The target is the bacterial ribonuclease P protein component.

Target sequence: MSKKYHLSKKNDFKRVFKEGKYYRQSFLDLKITENNFEISRFGFIVSLKISKKAVVRNKIRRRLSEIIRLKLPQIKTGFDMVILTQPGINGKSYKETEDALTILLKRANLLK

Starting binder sequence: MTEKERREELKKQAKELMDYARKRPKQKGLTERQKDLLIGIINIGWELEDLLAADDDLDLIETVVNSAKRGAEEVKRSE

A model of the two together, with the target as the first chain:
Amino acid sequence: MSKKYHLSKKNDFKRVFKEGKYYRQSFLDLKITENNFEISRFGFIVSLKISKKAVVRNKIRRRLSEIIRLKLPQIKTGFDMVILTQPGINGKSYKETEDALTILLKRANLLK
Amino acid sequence: MTEKERREELKKQAKELMDYARKRPKQKGLTERQKDLLIGIINIGWELEDLLAADDDLDLIETVVNSAKRGAEEVKRSE
Repeated sequence: MSKKYHLSKKNDFKRVFKEGKYYRQSFLDLKITENNFEISRFGFIVSLKISKKAVVRNKIRRRLSEIIRLKLPQIKTGFDMVILTQPGINGKSYKETEDALTILLKRANLLK
Repeated sequence: MTEKERREELKKQAKELMDYARKRPKQKGLTERQKDLLIGIINIGWELEDLLAADDDLDLIETVVNSAKRGAEEVKRSE
């Protein structure tokens, strides 16, 4: 996923947590707030409770980022989002992860 | 307040929020939104434990604690 869609700065995470609305679905939590851009940006927090191994957590981040990248045309613009993952993601397939994320985005009214 | 004292206070607040969120679901009458908010406080509490253990940015930690507090306040306002 292109870097312009990444929410990576601590001040941006602080703003999302300060202002954001909370949603959840299964093993995924979401904090979201409006931004002033023509694009949406995505941050991912993978809990140490899932794995203490950075390799494992980075694989999960890459999967979530790829799911978002493929869904970008269907996702509303103008939002900053932080997606948090919980241990229930262990052993889940790509399809199960995609389905949970899709439902989460729908609950947050983030699908076009 | 010193950085050490501020960190210990934030740690105390995080623990109190997690304790609240673990005990509150044992009471009946919760909406689905309230249940989600309580689970969210627990999940944020686990992230706070990680941030505190890493000696991360105290302004970030405080912001995340205050976010969890607003979740708890929303649960209470619906009671």

All structures and outcomes here are computed predictions, with nothing measured in a laboratory.

## Candidate 1: E47K

Predicted binding after E47K is far better than that of the starting design. Both side chains rest against target Ile45 from the binder's second helix, so the gain may come from removing a negative charge at a hydrophobic spot. Elsewhere, the binder adds hydrogen bonds to target Tyr22 and Thr85 and loses its salt bridge to Lys49. This candidate becomes the reference.

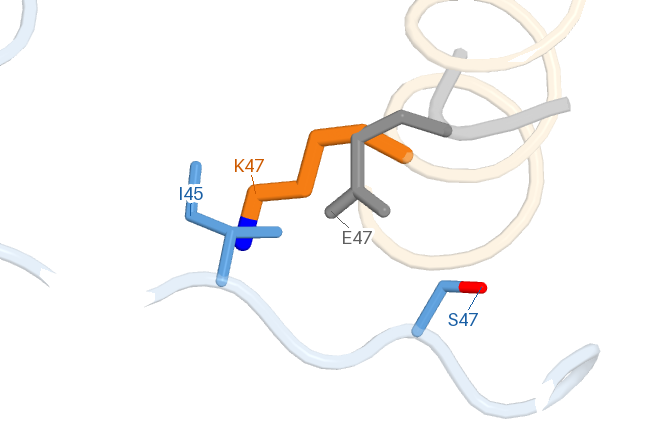
E47K beside target Ile45 and Ser47, with the old side chain gray, the new one orange and target residues blue. The close-ups each come from a single predicted structure, whose polar contacts are dashed; the text counts only contacts that most of the models share.

## Candidate 2: L37R + K47R + D50R

Modelled binding strength for L37R + K47R + D50R seems far lower than for the reference. The original residues meet target Tyr22, Ile45, Ser47 and Leu48, whereas the variant cannot be placed reliably. Added positive charge may suit this basic target poorly.

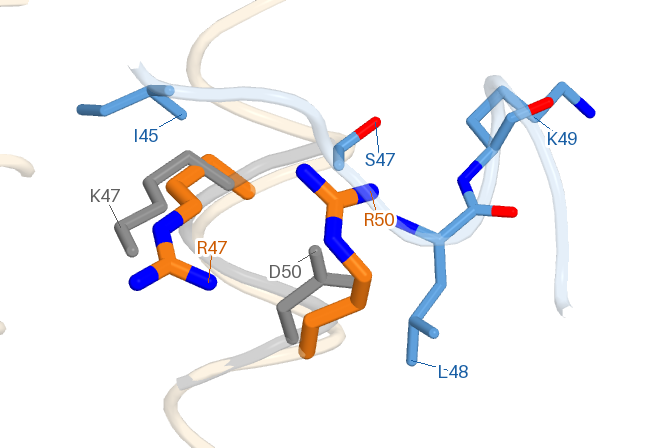
D50R and K47R laid onto the reference pose, near target Ile45, Ser47, Leu48 and Lys49.

## Candidate 3: K47R

For K47R alone, the computed verdict is unfavorable. Arginine keeps both the positive charge and the contact with target Ile45, so the contacts do not explain the drop. Its broader guanidinium group may fit less comfortably, and binder Lys47 stays.

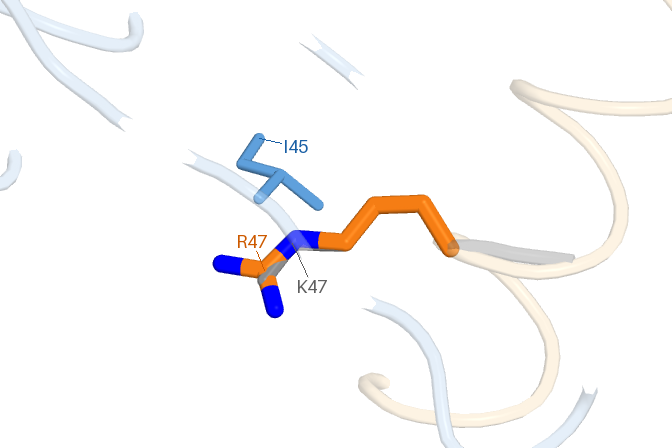
K47R beside target Ile45.

## Candidate 4: I39W + D57W

The predicted effect of I39W + D57W on binding is strongly negative. In the reference, binder Ile39 lies against target Arg24, and binder Asp57, in a loop, pairs with target Lys14. With two bulky indoles in their place, no dependable complex emerges, and either could be responsible.

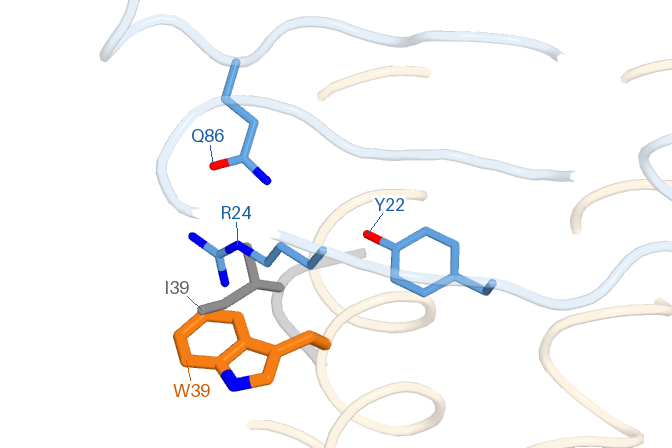
I39W with target Tyr22, Arg24 and Gln86.

## Candidate 5: N43G + W46D

The modelled binding outlook for N43G + W46D is very poor. Binder Asn43 normally hydrogen-bonds to target Asp29 and the Thr85 backbone, while binder Trp46 covers target Lys49 and Pro87. The variant has no convincing binding mode, perhaps because it strips away these side chains and puts two weak helix formers in the second helix.

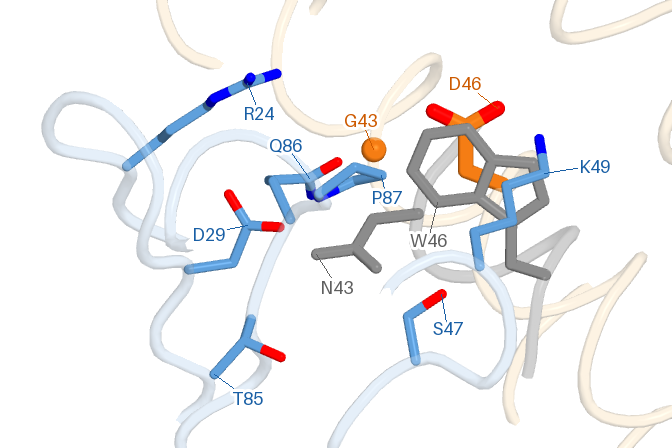
N43G and W46D near target Asp29, Lys49, Thr85 and Pro87.

## Candidate 6: R70M

Binding after R70M is predicted to be far worse than that of the reference. From the third helix, binder Arg70 hydrogen-bonds to the backbone of target Phe17 and Lys18. Methionine's side chain cannot do this, and the binder's placement becomes uncertain, suggesting that these bonds matter in the present sequence.

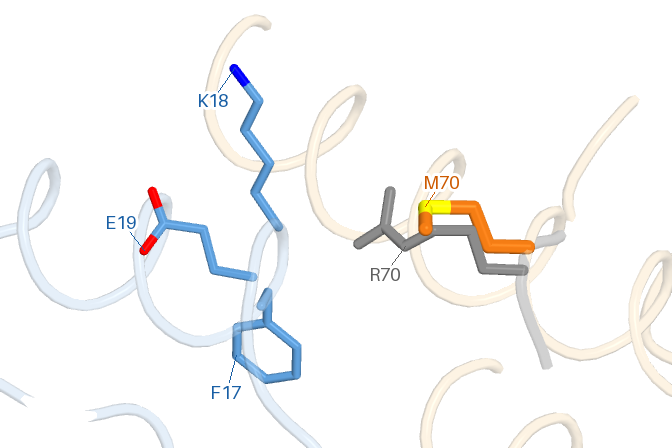
R70M beside target Phe17, Lys18 and Glu19.

## Candidate 7: L60F + G71M

Computed binding strength for L60F + G71M seems higher than for the reference. On the binder's third helix, Phe60 keeps leucine's contacts with target Lys10 and Lys14 and also reaches Phe13. Binder Met71 meets target Tyr22, where glycine has no lasting contact. The added nonpolar packing plausibly outweighs a lost salt bridge between binder Asp57 and target Lys14, though the credit cannot be divided. Both substitutions join E47K in the reference.

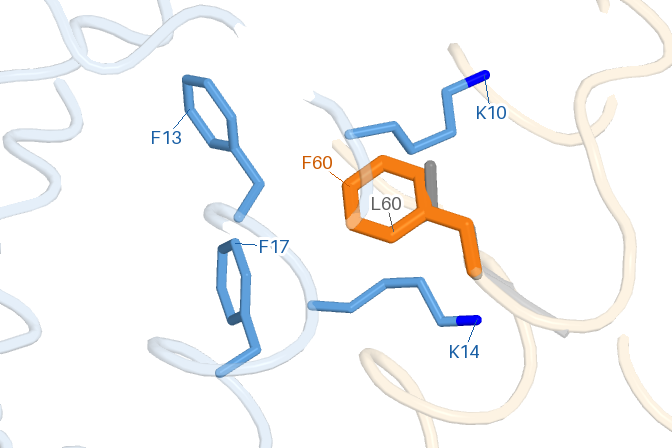
L60F among target Lys10, Phe13, Lys14 and Phe17.

## Candidate 8: N43F + D50P + D57L

For N43F + D50P + D57L, the predicted verdict is strongly unfavorable. The binder gives up the groups that hydrogen-bond to target Asp29, Thr85 and Leu48, and no reliable pose remains. Proline may also distort the second helix. Binder Asp57 has little contact left to lose, only grazing target Lys10.

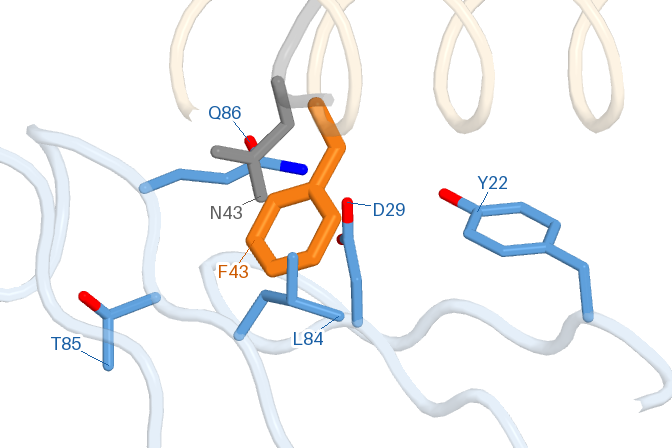
N43F laid onto the reference pose, near target Asp29, Thr85 and Gln86.

## Candidate 9: I39H

The expected effect of I39H on binding is neutral. Histidine lies against target Arg24 as isoleucine does, suggesting that this second-helix site does not require a purely hydrophobic side chain. The reference is unchanged.

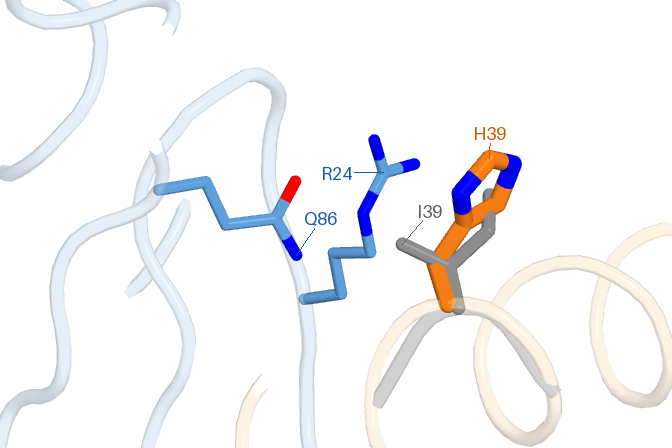
I39H beside target Arg24 and Gln86.

## Candidate 10: D36L + W46S + D50G

The computed outlook for D36L + W46S + D50G is strongly negative. These second-helix substitutions remove the acid that pairs with target Arg24, the ring over Lys49 and Pro87, and the side chain that engages the Leu48 backbone. The resulting complex is too uncertain to show which loss matters most.

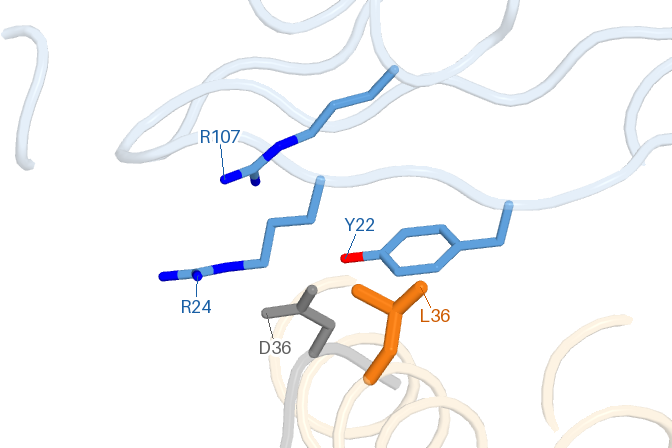
D36L with target Tyr22, Arg24 and Arg107.

## Candidate 11: I39E + S67F

Modelled binding after I39E + S67F is far worse than that of the reference. Binder Glu39 still touches target Arg24 but forms no salt bridge. Binder Phe67 lies against target Phe17, Tyr22 and Lys31, at the cost of serine's hydrogen bonds to the Phe17 backbone and Lys31. A small polar residue may suit that site better, although I39E could share the blame.

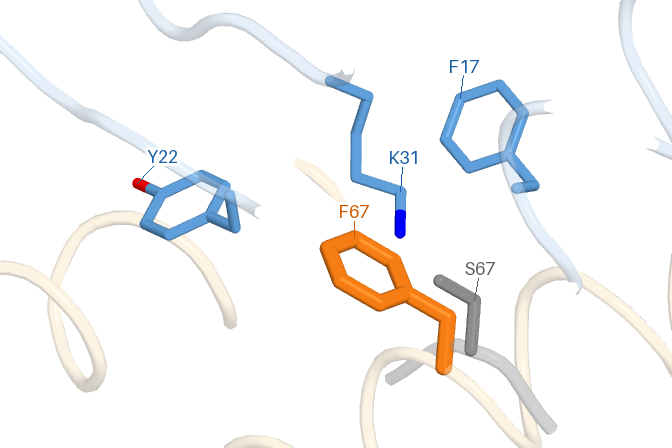
S67F among target Phe17, Tyr22 and Lys31.

## Candidate 12: L17A + N43L + M71F

Predicted binding strength for L17A + N43L + M71F seems far lower than for the reference. No trustworthy pose results. Binder Leu43 is close to asparagine in size but cannot make its hydrogen bonds to target Asp29 and Thr85. M71F alters a partner of target Tyr22, while L17A, on the first helix and without steady target contact, could loosen the binder's own fold.

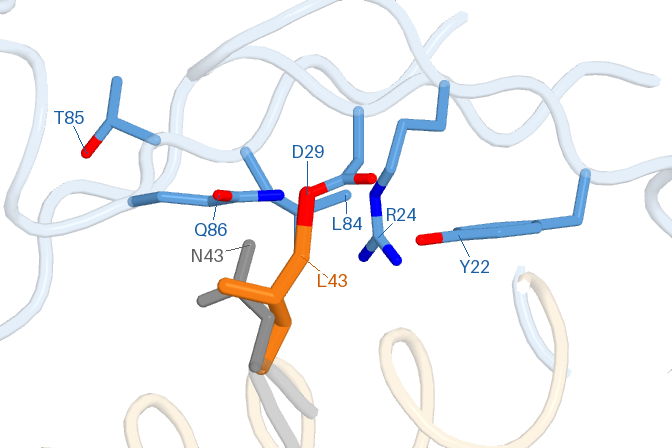
N43L near target Asp29, Leu84, Thr85 and Gln86.

## Candidate 13: G40I + D59N

For G40I + D59N, the modelled verdict is unfavorable. Binder Gly40 makes a backbone hydrogen bond to target Tyr22, whereas isoleucine presses against target Arg24 and Asp29, and binder Asp36 also loses its bond to that tyrosine. Position 59 only brushes target Lys14 either way, so the likelier cause is bulk where the second helix approaches closely.

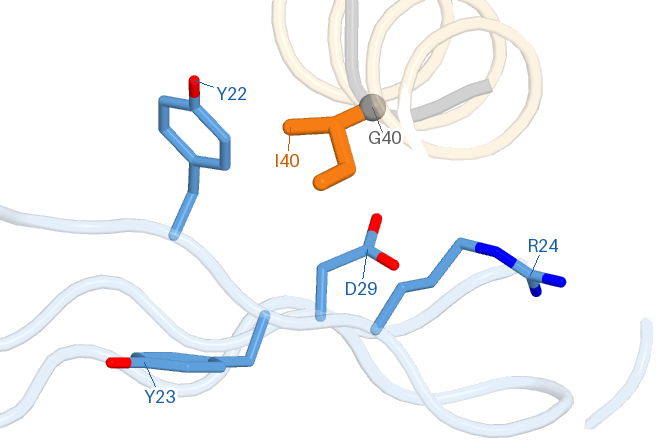
G40I with target Tyr22, Tyr23, Arg24 and Asp29.

## Candidate 14: D36I + D59A + S67R

The computed effect of D36I + D59A + S67R on binding is strongly negative. The binder loses the acid paired with target Arg24, and a long cation replaces the serine bonded to target Lys31. Repulsion and crowding are plausible, but there is no well-defined complex to confirm either.

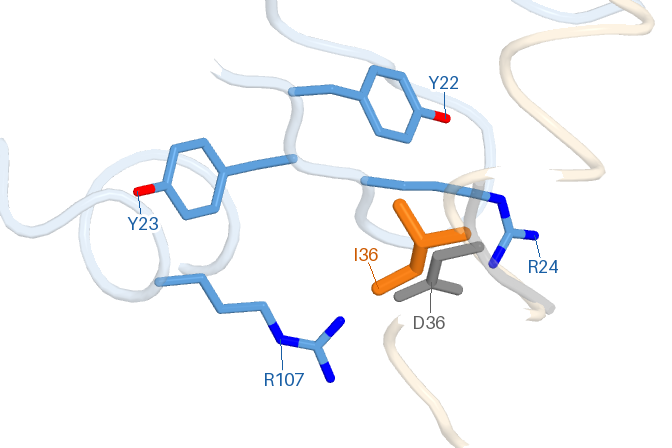
D36I laid onto the reference pose, near target Tyr22, Arg24 and Arg107.

## Candidate 15: D59W + F60L

The predicted outlook for D59W + F60L is very poor. Binder Trp59 takes over the patch formed by target Lys10, Phe13 and Lys14, leaving binder Leu60 without a steady partner. Hydrogen bonds to target Tyr22 and Thr85 disappear, while polar contacts form with Ser47 and Lys49. Covering the same patch from the neighboring position may shift the whole binder.

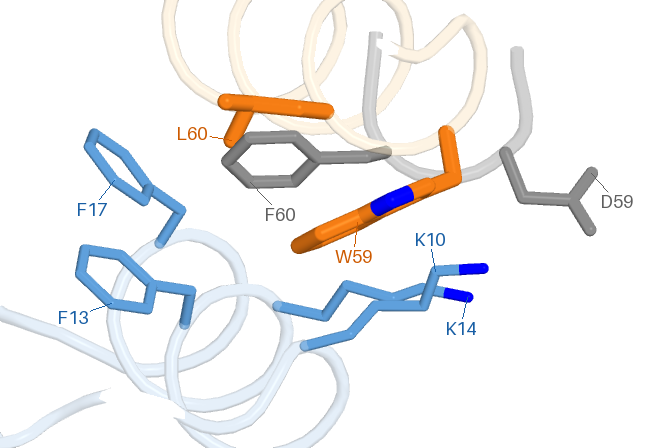
F60L and D59W beside target Lys10, Phe13, Lys14 and Phe17.

## Candidate 16: W46E

Binding after W46E is expected to be worse than that of the reference. Glutamate gains a salt bridge with target Lys49 but loses tryptophan's contact with Pro87. Further salt bridges form to target Arg107 and Lys14, while hydrogen bonds to Tyr22 and Thr85 are lost. Charge pairing apparently does not replace the broad ring here.

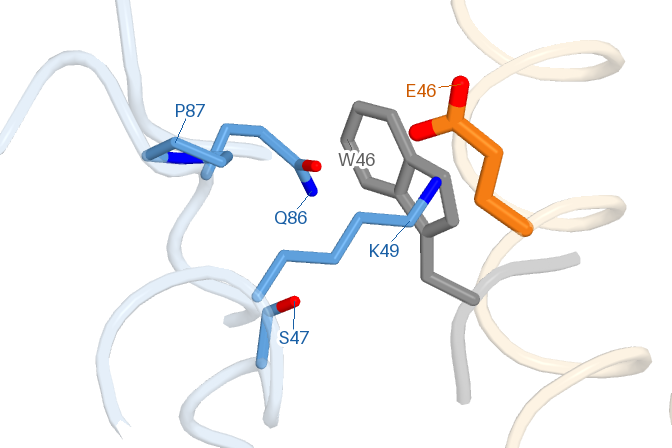
W46E near target Ser47, Lys49, Gln86 and Pro87.

## Candidate 17: K47L + D56Q + R70E

Modelled binding strength for K47L + D56Q + R70E seems level with the reference. Binder Leu47 reaches target Phe17 as well as Ile45. Meanwhile, D56Q removes a loop salt bridge to target Lys10, and R70E removes the bonds to the target's Phe17 and Lys18 backbone. Better packing at position 47 may offset these losses, so binder Arg70 is less indispensable than R70M suggests. None of these substitutions is carried forward.

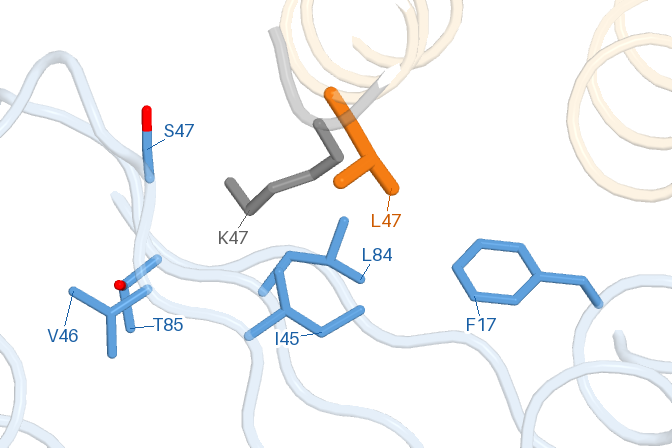
K47L among target Phe17, Ile45 and Leu84.

## Candidate 18: P25L + I39H + K47F

For P25L + I39H + K47F, the computed verdict is favorable. Binder Phe47 spans target Phe17 and Ile45, setting an aromatic ring against hydrophobic side chains. Binder His39 keeps the contact with target Arg24, and position 25 on the first helix has no steady target contact before or after. Since I39H alone is neutral, K47F is a plausible contributor, but it is not isolated. All three enter the reference.

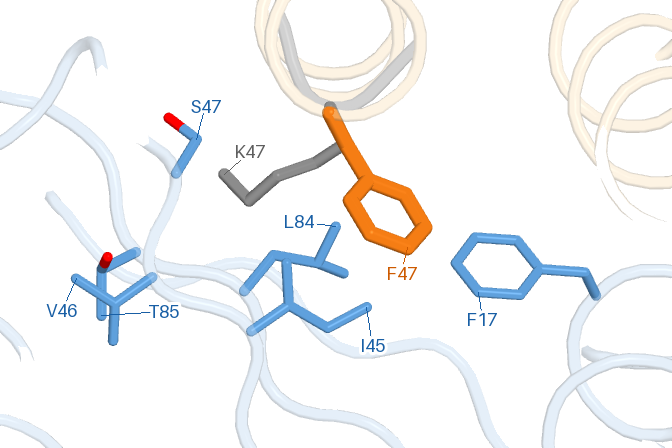
K47F among target Phe17, Ile45 and Leu84.

## Candidate 19: D36E + F47L + D50V

The predicted effect of D36E + F47L + D50V on binding is strongly negative. The longer acid at binder position 36 switches its salt bridge from target Arg24 to Arg107. Binder Val50 still touches target Leu48 but loses the backbone hydrogen bond and the Ser47 contact. Binder Leu47 retains target Phe17 and Ile45, although binder Ile44 no longer reaches the former. The altered polar contacts may explain much of the decline.

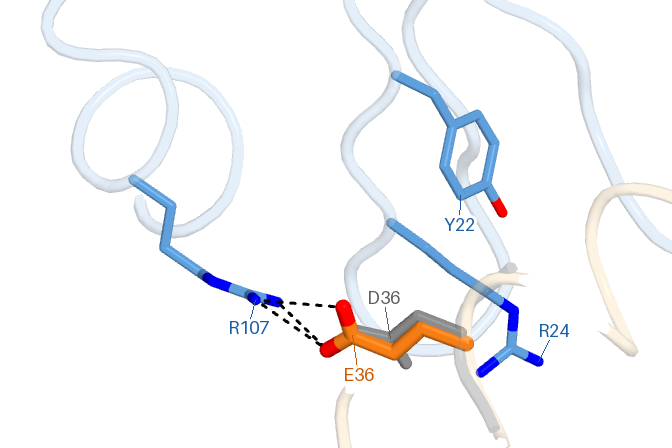
D36E with target Tyr22, Arg24 and Arg107.

## The resulting design

Candidate 18 is the best overall, with predicted binding far better than that of the starting design. Relative to the start, it carries P25L + I39H + E47F + L60F + G71M.

Final binder sequence: MTEKERREELKKQAKELMDYARKRLKQKGLTERQKDLLHGIINIGWFLEDLLAADDDLDFIETVVNSAKRMAEEVKRSE

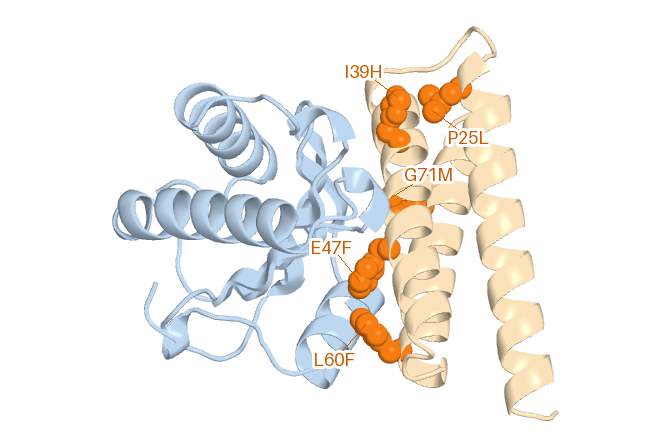
The whole final complex, with the target pale blue, the binder pale orange and side chains that differ from the start as orange spheres.

## What the target wants

The predictions favor an interface carried by the binder's second and third helices, combining nonpolar packing with well-placed polar groups. At binder position 47, facing target Phe17 and Ile45, the best design has phenylalanine; leucine appears tolerable, while glutamate and arginine both trail lysine. The predictions also favor tryptophan at 46 over target Lys49 and Pro87 and, tested as a pair, phenylalanine at 60 by target Phe13 and methionine at 71 by target Tyr22. Position 39 accepts isoleucine or histidine.

The binder's polar residues worth keeping are Asp36 for target Arg24, Asn43 for target Asp29 and Thr85, Asp50 for the target's Leu48 backbone, and Ser67 for target Phe17 and Lys31. Position 40 appears best left as glycine. All of these preferences are inferred from combined substitutions. Binder Arg70 is also worth retaining unless other changes compensate.

The predictions discourage bulk at binder positions 40 and 67, nonpolar replacements for those polar residues, and several added arginines on the second helix. Although the target is rich in lysine and arginine, they also argue against trading the aromatic packing of binder Trp46 for a salt bridge.